Shaping a minibinder to a helical surface of muconolactone delta-isomerase

The target was muconolactone delta-isomerase from Actinomycetes, a bacterial enzyme of aromatic compound breakdown.

Target sequence: MREFLVEITTSVPEGTSQDEIEERRAAEAVRARELAAAGHLARLWRPVGEKRSIGVWRAADERELHEKVLDTLPLRPWMTARVTALEPHPNDPGPA

Starting binder, 88 residues: MSRKERLRRRIRRNLKRILRAWRKNPGNFMRFFRRLMALLRALRRAGYSFSEILEALKEFFKENPEFAEYEKAVLSAFEVFIEAEKNR

Predicted structure:
């Protein structure tokens, strides 16, 4: 699998009911756990004080990342995502 | 029919249908999640406790190993369901 840096900003549309917000956030937590167990979500951070995420995601290629991973997220309709394909750097210390 | 067997049968029938639909359309996680939440809410309205439902869910996967790949997702969704019910 290839690795991708994915930056996600979530913007909830004006007038969205609190019930729908809570439902999609609950579903998102479950889906994220499932994607992590399947090897698609390796790391996920939130910049301090910001309502966006930065993560390391894995897929065979960028098409699979969009179609089978990102587009399946419950919050996807409210997301803007920026994807940067990654490759190993010669000075990467590695996982350990 | 015992209360426990009624619960097992209700879960067997409904959860199989939900999981087969999700297997057929794996990109539609929201439909799977909503249908599972609806089942869990119906079981609570029928008077089954969280521990009774959890035991029956685990037993379903023991009895239906062809669905084993979905167990973590279903149990994770059940944890989220419990949290939502406690905060209502």
């Amino acid at each position: 699998m290839r690795e991708f840096l994915v930056e996600i900003t979530t913007s909830v549309p004006e007038g969205t009911s609190q019930d729908e917000i809570e439902e999609r956030r609950a579903a998102e937590a479950v889906r994220a756990r499932e994607l992590a167990a399947a090897g698609h979500l390796a790391r996920l951070w939130r910049p301090v004080g910001e309502k966006r995420s930065i993560g390391v995601w894995r897929a065979a290629d960028e098409r699979e990342l969009h179609e089978k991973v990102l587009d399946t997220l419950p919050l996807r309709p409210w997301m803007t995502a920026r994807v940067t394909a990654l490759e190993p750097h010669p000075n990467d210390p590695g996982p350990a | 029919m015992s209360r426990k067997e009624r619960l097992r049968r209700r879960i067997r029938r409904n959860l199989k249908r939900i999981l087969r639909a999700w297997r057929k359309n794996p990109g539609n996680f929201m439909r799977f999640f909503r249908r599972l939440m609806a089942l869990l809410r119906a079981l609570r309205r029928a008077g089954y406790s969280f521990s009774e439902i959890l035991e029956a869910l685990k037993e379903f996967f023991k009895e239906n190993p062809e669905f084993a790949e979905y167990e973590k997702a279903v149990l994770s969704a059940f944890e989220v369901f419990i949290e939502a019910e406690k905060n209502r």

The site lay mostly along one target helix, where A26, A27 and V30 formed a nonpolar patch bordered by E23, R24, R31, R33 and E34, with T72 and the loop residue P74 nearby. The binder met it with W22 from helix 1, with F29, M30, F33 and R34 from helix 2, and with S76, A77, E79 and V80 from helix 4. All structures and binding effects described here were computed and would need experiments to confirm them. Each step mutated the template, meaning the best binder so far, and was judged against it.

Step 1 introduced F29Y/F33L, and computed binding fell sharply. In the template, the binder's F29 lay against target A27, V30, R31 and P74, while its F33 covered target A26 and A27. The variant could not be placed reliably. Either the added hydroxyl or the lost ring could have disturbed this nonpolar contact.

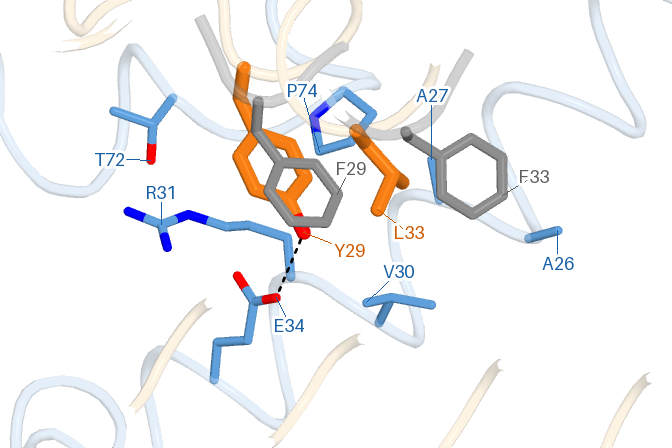
F29Y/F33L near target A26, A27, V30, R31 and P74, with old side chains in gray, new ones in orange and target residues in blue. Dashes in these pictures mark polar contacts in a single prediction; the discussion ignores those that don't recur across predictions.

With V80I/I82E in step 2, computed binding went down. The longer I80 kept valine's contacts with target A26 and V30 and reached target A29, while the binder's A73 settled against target E34. Position 82 made no lasting contact before or after. The contacts did not explain the decline, which could have come from either mutation.

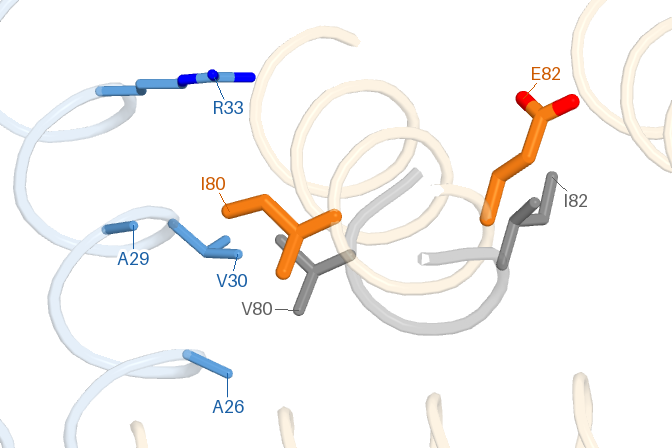
V80I/I82E with target A26, A29, V30 and R33.

Step 3, F33Y/V80F, also lowered computed binding. Both new side chains lost target A26: Y33 lay on target A27 and V30, and F80 on target A29 and V30. The binder's A73 again met target E34. The bulkier pair may have fitted less well around the small alanine.

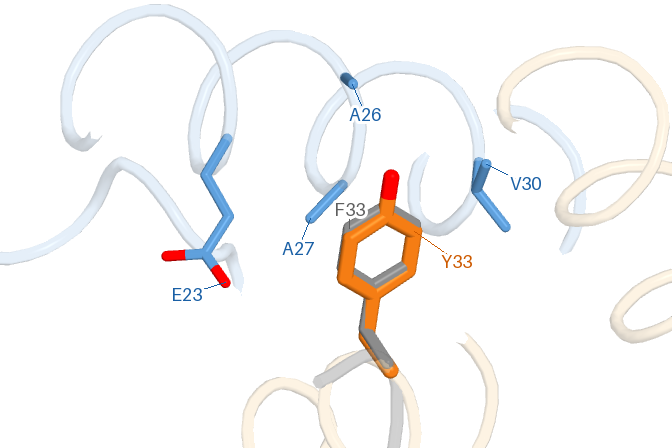
F33Y with target E23, A26, A27 and V30.

Computed binding went down for A73K/V80Q in step 4. The binder's A73 had only grazed target V30 and E34, whereas K73 formed a salt bridge with that glutamate but approached the like charge of target R31. Q80 brought a polar amide to target A26, A29 and V30. The binder's F33 gained target E23, and its W22 lost target E34. Repulsion or amide burial may have outweighed the new bridge.

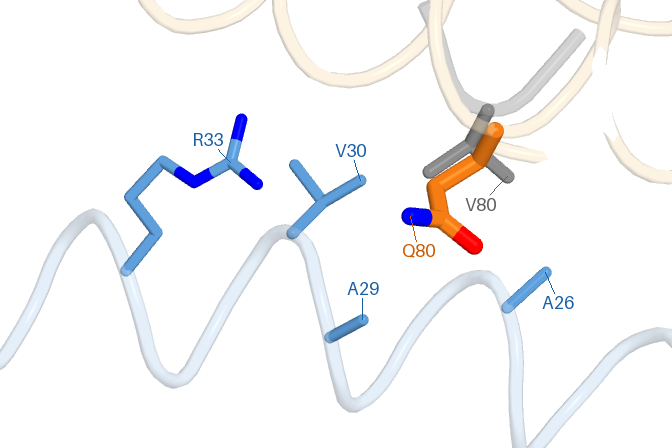
V80Q with target A26, A29, V30 and R33.

In step 5, F33L/R34K caused a steep drop in computed binding. The binder's R34 had rested against target E23 and formed a salt bridge with it, despite the nearby positive charge of target R24. Lysine preserved the charge and leucine the nonpolar character, yet no dependable binding mode emerged. Shape probably mattered at one or both positions.

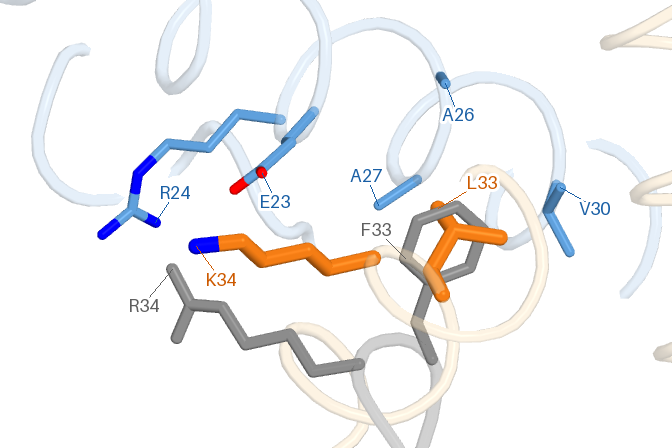
F33L/R34K with target E23, R24, A26, A27 and V30.

Step 6 tested F29I alone, and computed binding went far down. The variant had no well-defined placement. Isoleucine is hydrophobic but shorter and branched near the backbone, so it probably could not span target A27, V30, R31 and P74 as the flat phenyl ring had.

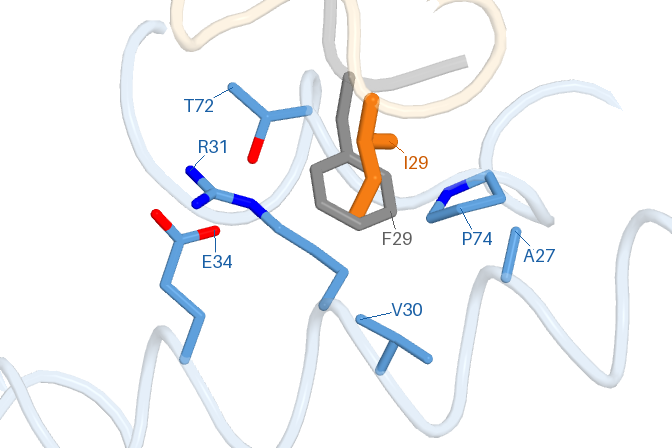
F29I with target A27, V30, R31 and P74.

R34Y/V80A, in step 7, lowered computed binding greatly. Y34 still touched target E23 but could not form a salt bridge, and the binder's M30 lost contact with that glutamate. A80 left target A26 and only brushed V30. Both the charge pairing and the nonpolar cover had thinned, and their costs could not be separated.

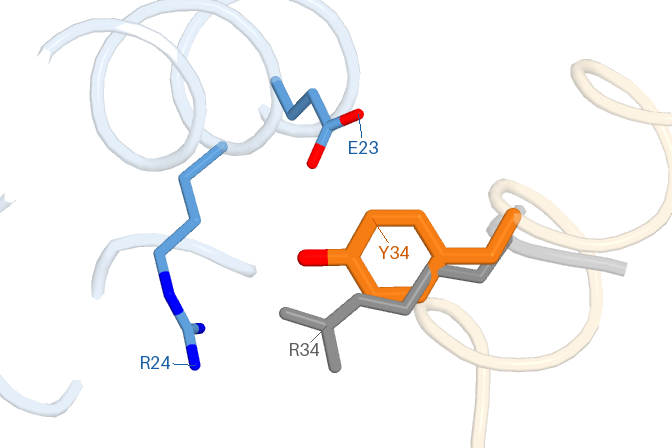
R34Y with target E23 and R24.

Step 8 combined F33K/E79N, with a large fall in computed binding. The variant's position on the target was uncertain. Lysine put a charge where a ring had covered target A26 and A27, and asparagine removed the charge that had paired the binder's E79 with target R33. Either could have been costly.

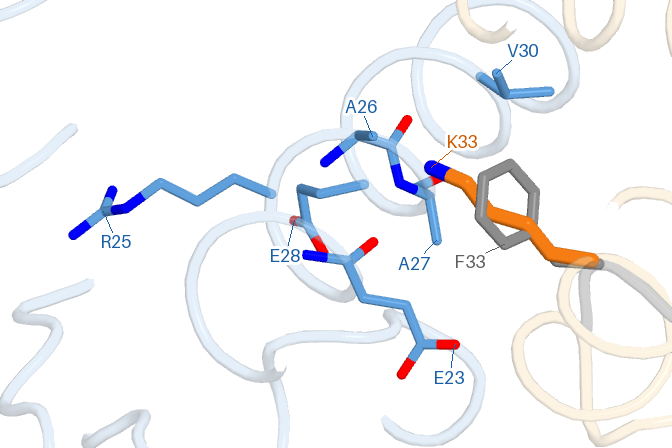
F33K, with the variant laid onto the template's pose, beside target E23, A26, A27 and V30.

Computed binding dropped heavily with F33E in step 9. Again no reliable complex was modelled, but this time position 33 alone was responsible. The methyl groups of target A26 and A27 offer a carboxylate nothing in exchange for its bound water, and target E23 may have added repulsion.

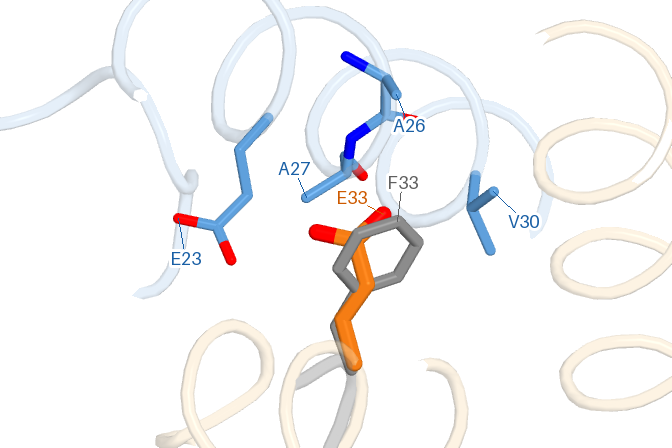
F33E, with the variant laid onto the template's pose, beside target E23, A26, A27 and V30.

Step 10 made M30W/F33Y, and computed binding went down. W30 retained methionine's contacts with target E23, A27 and P74 and added R24, while Y33 kept only target A27. The binder's R34, although unchanged, lost its packing and salt bridge with target E23 and moved away from target R24. The larger rings may have crowded out a useful neighbor.

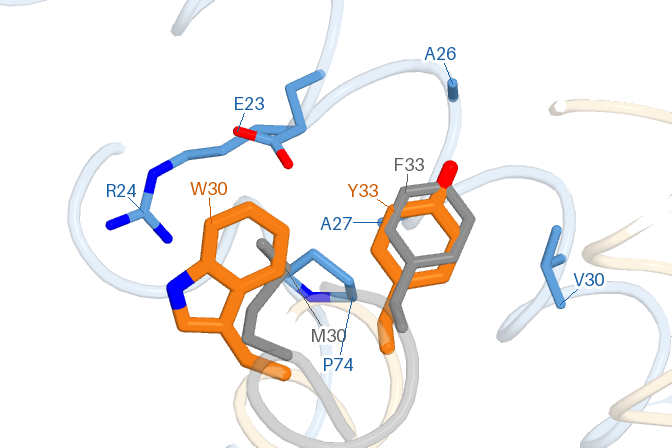
M30W/F33Y with target E23, R24, A26, A27 and P74.

For R34H/A73Q in step 11, computed binding was much lower. The model gave no trustworthy arrangement of the two proteins. Histidine, short and mostly neutral, was unlikely to reproduce the salt bridge to target E23, and glutamine added polar bulk near target V30 and E34. Their separate effects were unresolved.

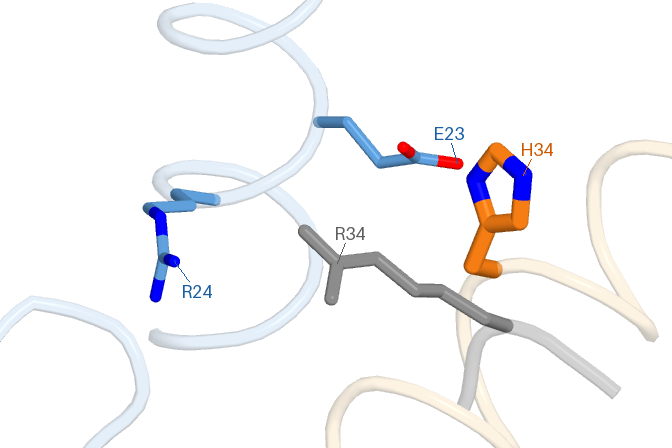
R34H with target E23 and R24.

In step 12, F29W sent computed binding sharply down. Tryptophan kept the contacts with target A27, V30, R31 and P74 and added a hydrogen bond to target E34, which the binder's A73 now also touched. These contacts did not account for the loss. Taken with F29I, the result suggested a space closely matched to phenylalanine.

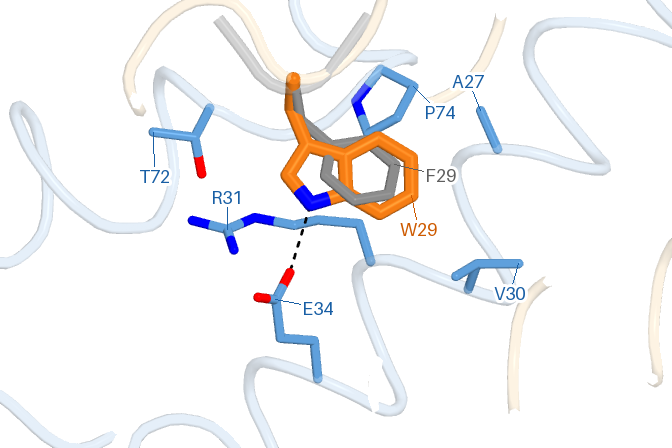
F29W with target A27, V30, R31, E34 and P74.

Step 13, A77S, left computed binding about the same. Alanine had sat against target V30, and serine made only glancing contact. That contact apparently contributed little, or another small side chain served nearly as well. The mutation was not kept.

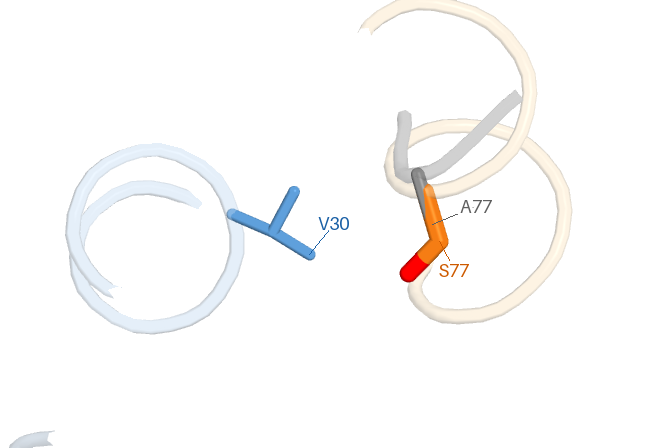
A77S with target V30.

R34H by itself, in step 14, brought computed binding down steeply. H34 touched target E23 and formed a hydrogen bond with it, but the salt bridge was gone. The binder's F33 gained contact with target E23 as its M30 lost it. Since the lysine-containing variant had also fared poorly, arginine's reach and broad guanidinium group may have mattered along with its charge.

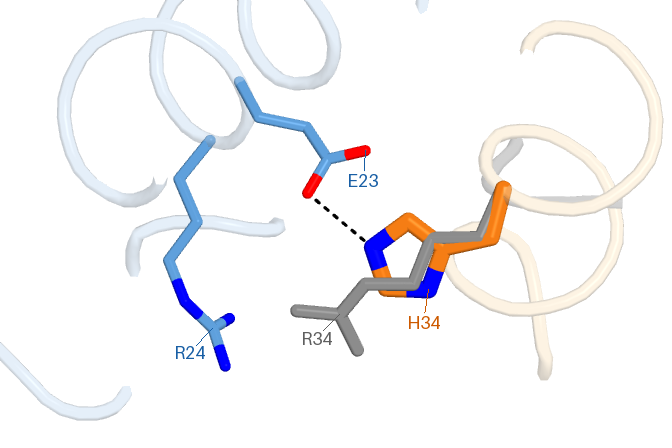
R34H with target E23 and R24.

Step 15 introduced F33I, and computed binding declined. I33 kept target A26 and A27 and added E23, but the binder shifted. Its M37 reached target E22 and A26, and its R41 reached target D19. Meanwhile its W22 left target E34, its M30 left target P74, and its R34 drew away from target R24. The phenyl ring seemed to have helped set the angle of the whole interface.

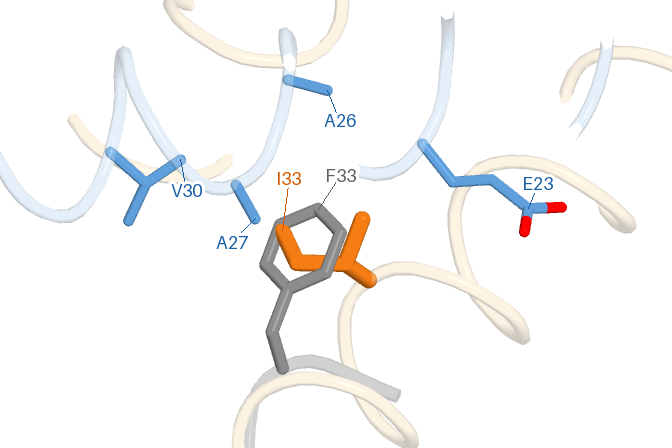
F33I with target E23, A26, A27 and V30.

A large decrease in computed binding followed F33H in step 16. Histidine still lay on target A26 and A27 and also touched V30, so lost contacts were not the explanation. Its polar ring was probably costly to bury against these hydrocarbons, consistent with the milder penalty for nonpolar isoleucine.

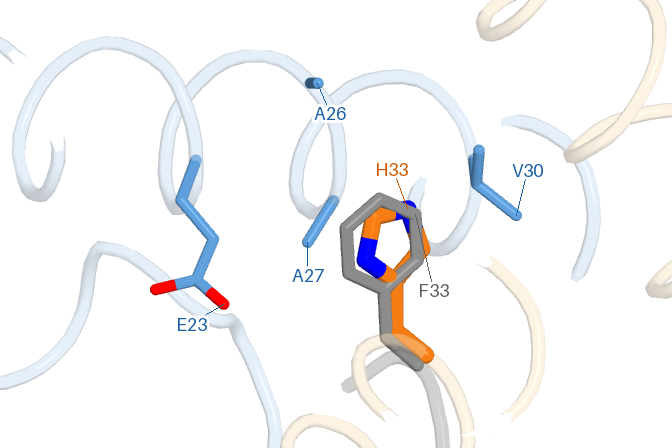
F33H with target E23, A26, A27 and V30.

With W22Y/S76A in step 17, computed binding went up. W22 had simply rested on target E34, whereas Y22 kept that contact and formed hydrogen bonds with both target R31 and E34, as suits a hydroxyl that can donate and accept. A76 exchanged serine's hydrogen bond to target R33 for packing against target V30 and R33, and alanine also favors helices. Either mutation or both could have supplied the gain. This variant became the template.

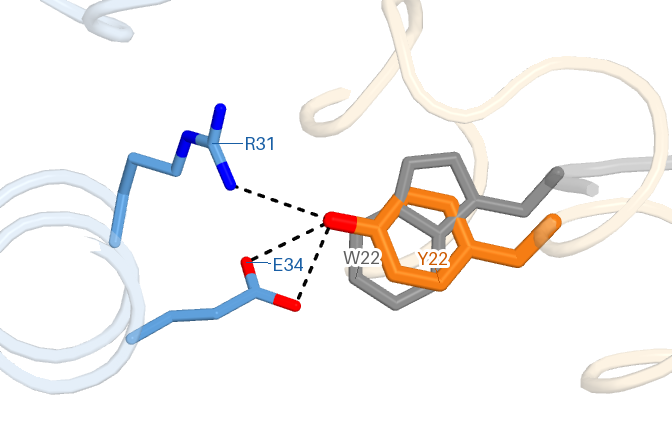
W22Y with target R31 and E34.

Step 18 added A73V to that template, and computed binding rose. Alanine had hardly reached target V30 and E34, but valine packed against E34. It plausibly filled a gap without the charge or polarity of the lysine and glutamine tried earlier alongside other mutations. Contact with target E34 was not sufficient in itself, since A73 had made it in several lower-ranked variants. The mutation was kept.

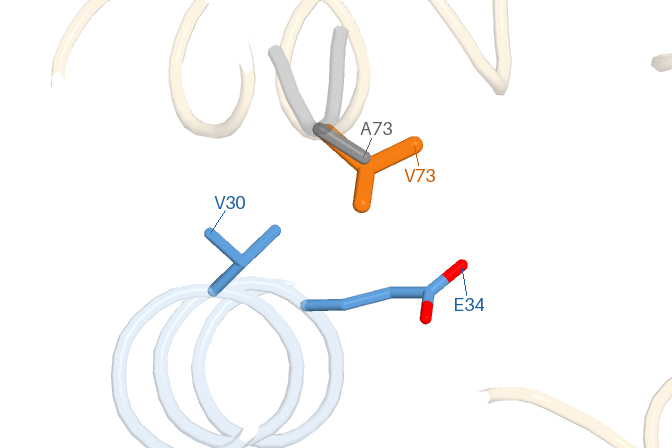
A73V with target V30 and E34.

The best design therefore carried W22Y/A73V/S76A. Its computed binding was far above that of the starting binder, and its interface was predicted with confidence.

Final binder: MSRKERLRRRIRRNLKRILRAYRKNPGNFMRFFRRLMALLRALRRAGYSFSEILEALKEFFKENPEFAEYEKVVLAAFEVFIEAEKNR

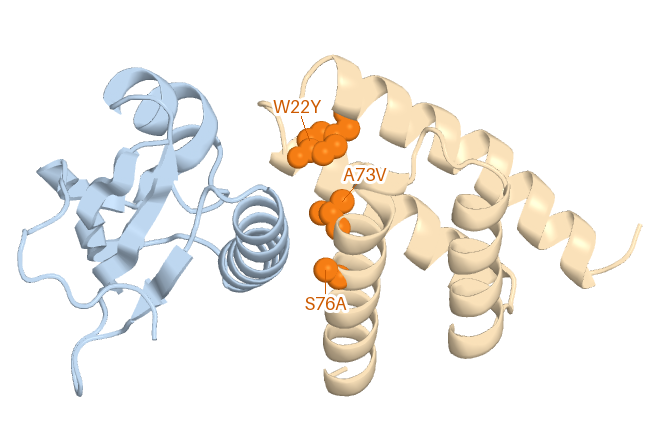
The final complex, with the target in pale blue, the binder in pale orange and the side chains that differ from the start as orange spheres.

For this target, the predictions favored a closely fitted nonpolar center with selected polar partners around it. The clearest preferences were on binder helix 2: phenylalanine at 29 against target A27, V30, R31 and P74, phenylalanine at 33 over target A26 and A27, and arginine at 34 paired with target E23. The binder's M30, E79 and V80 completed the surface, with E79 bridging to target R33, although these positions were only changed alongside others. Binder position 77 accepted either alanine or serine. Near target R31, R33 and E34, the predictions favored a compact hydrophobic valine at binder position 73 and, as a pair, tyrosine at 22 and alanine at 76.

They disfavored charged or polar side chains over the alanine patch, reshaping either central phenylalanine, and giving up the salt bridge to target E23. Extra contacts were a poor guide on their own, because several variants gained them while computed binding went down.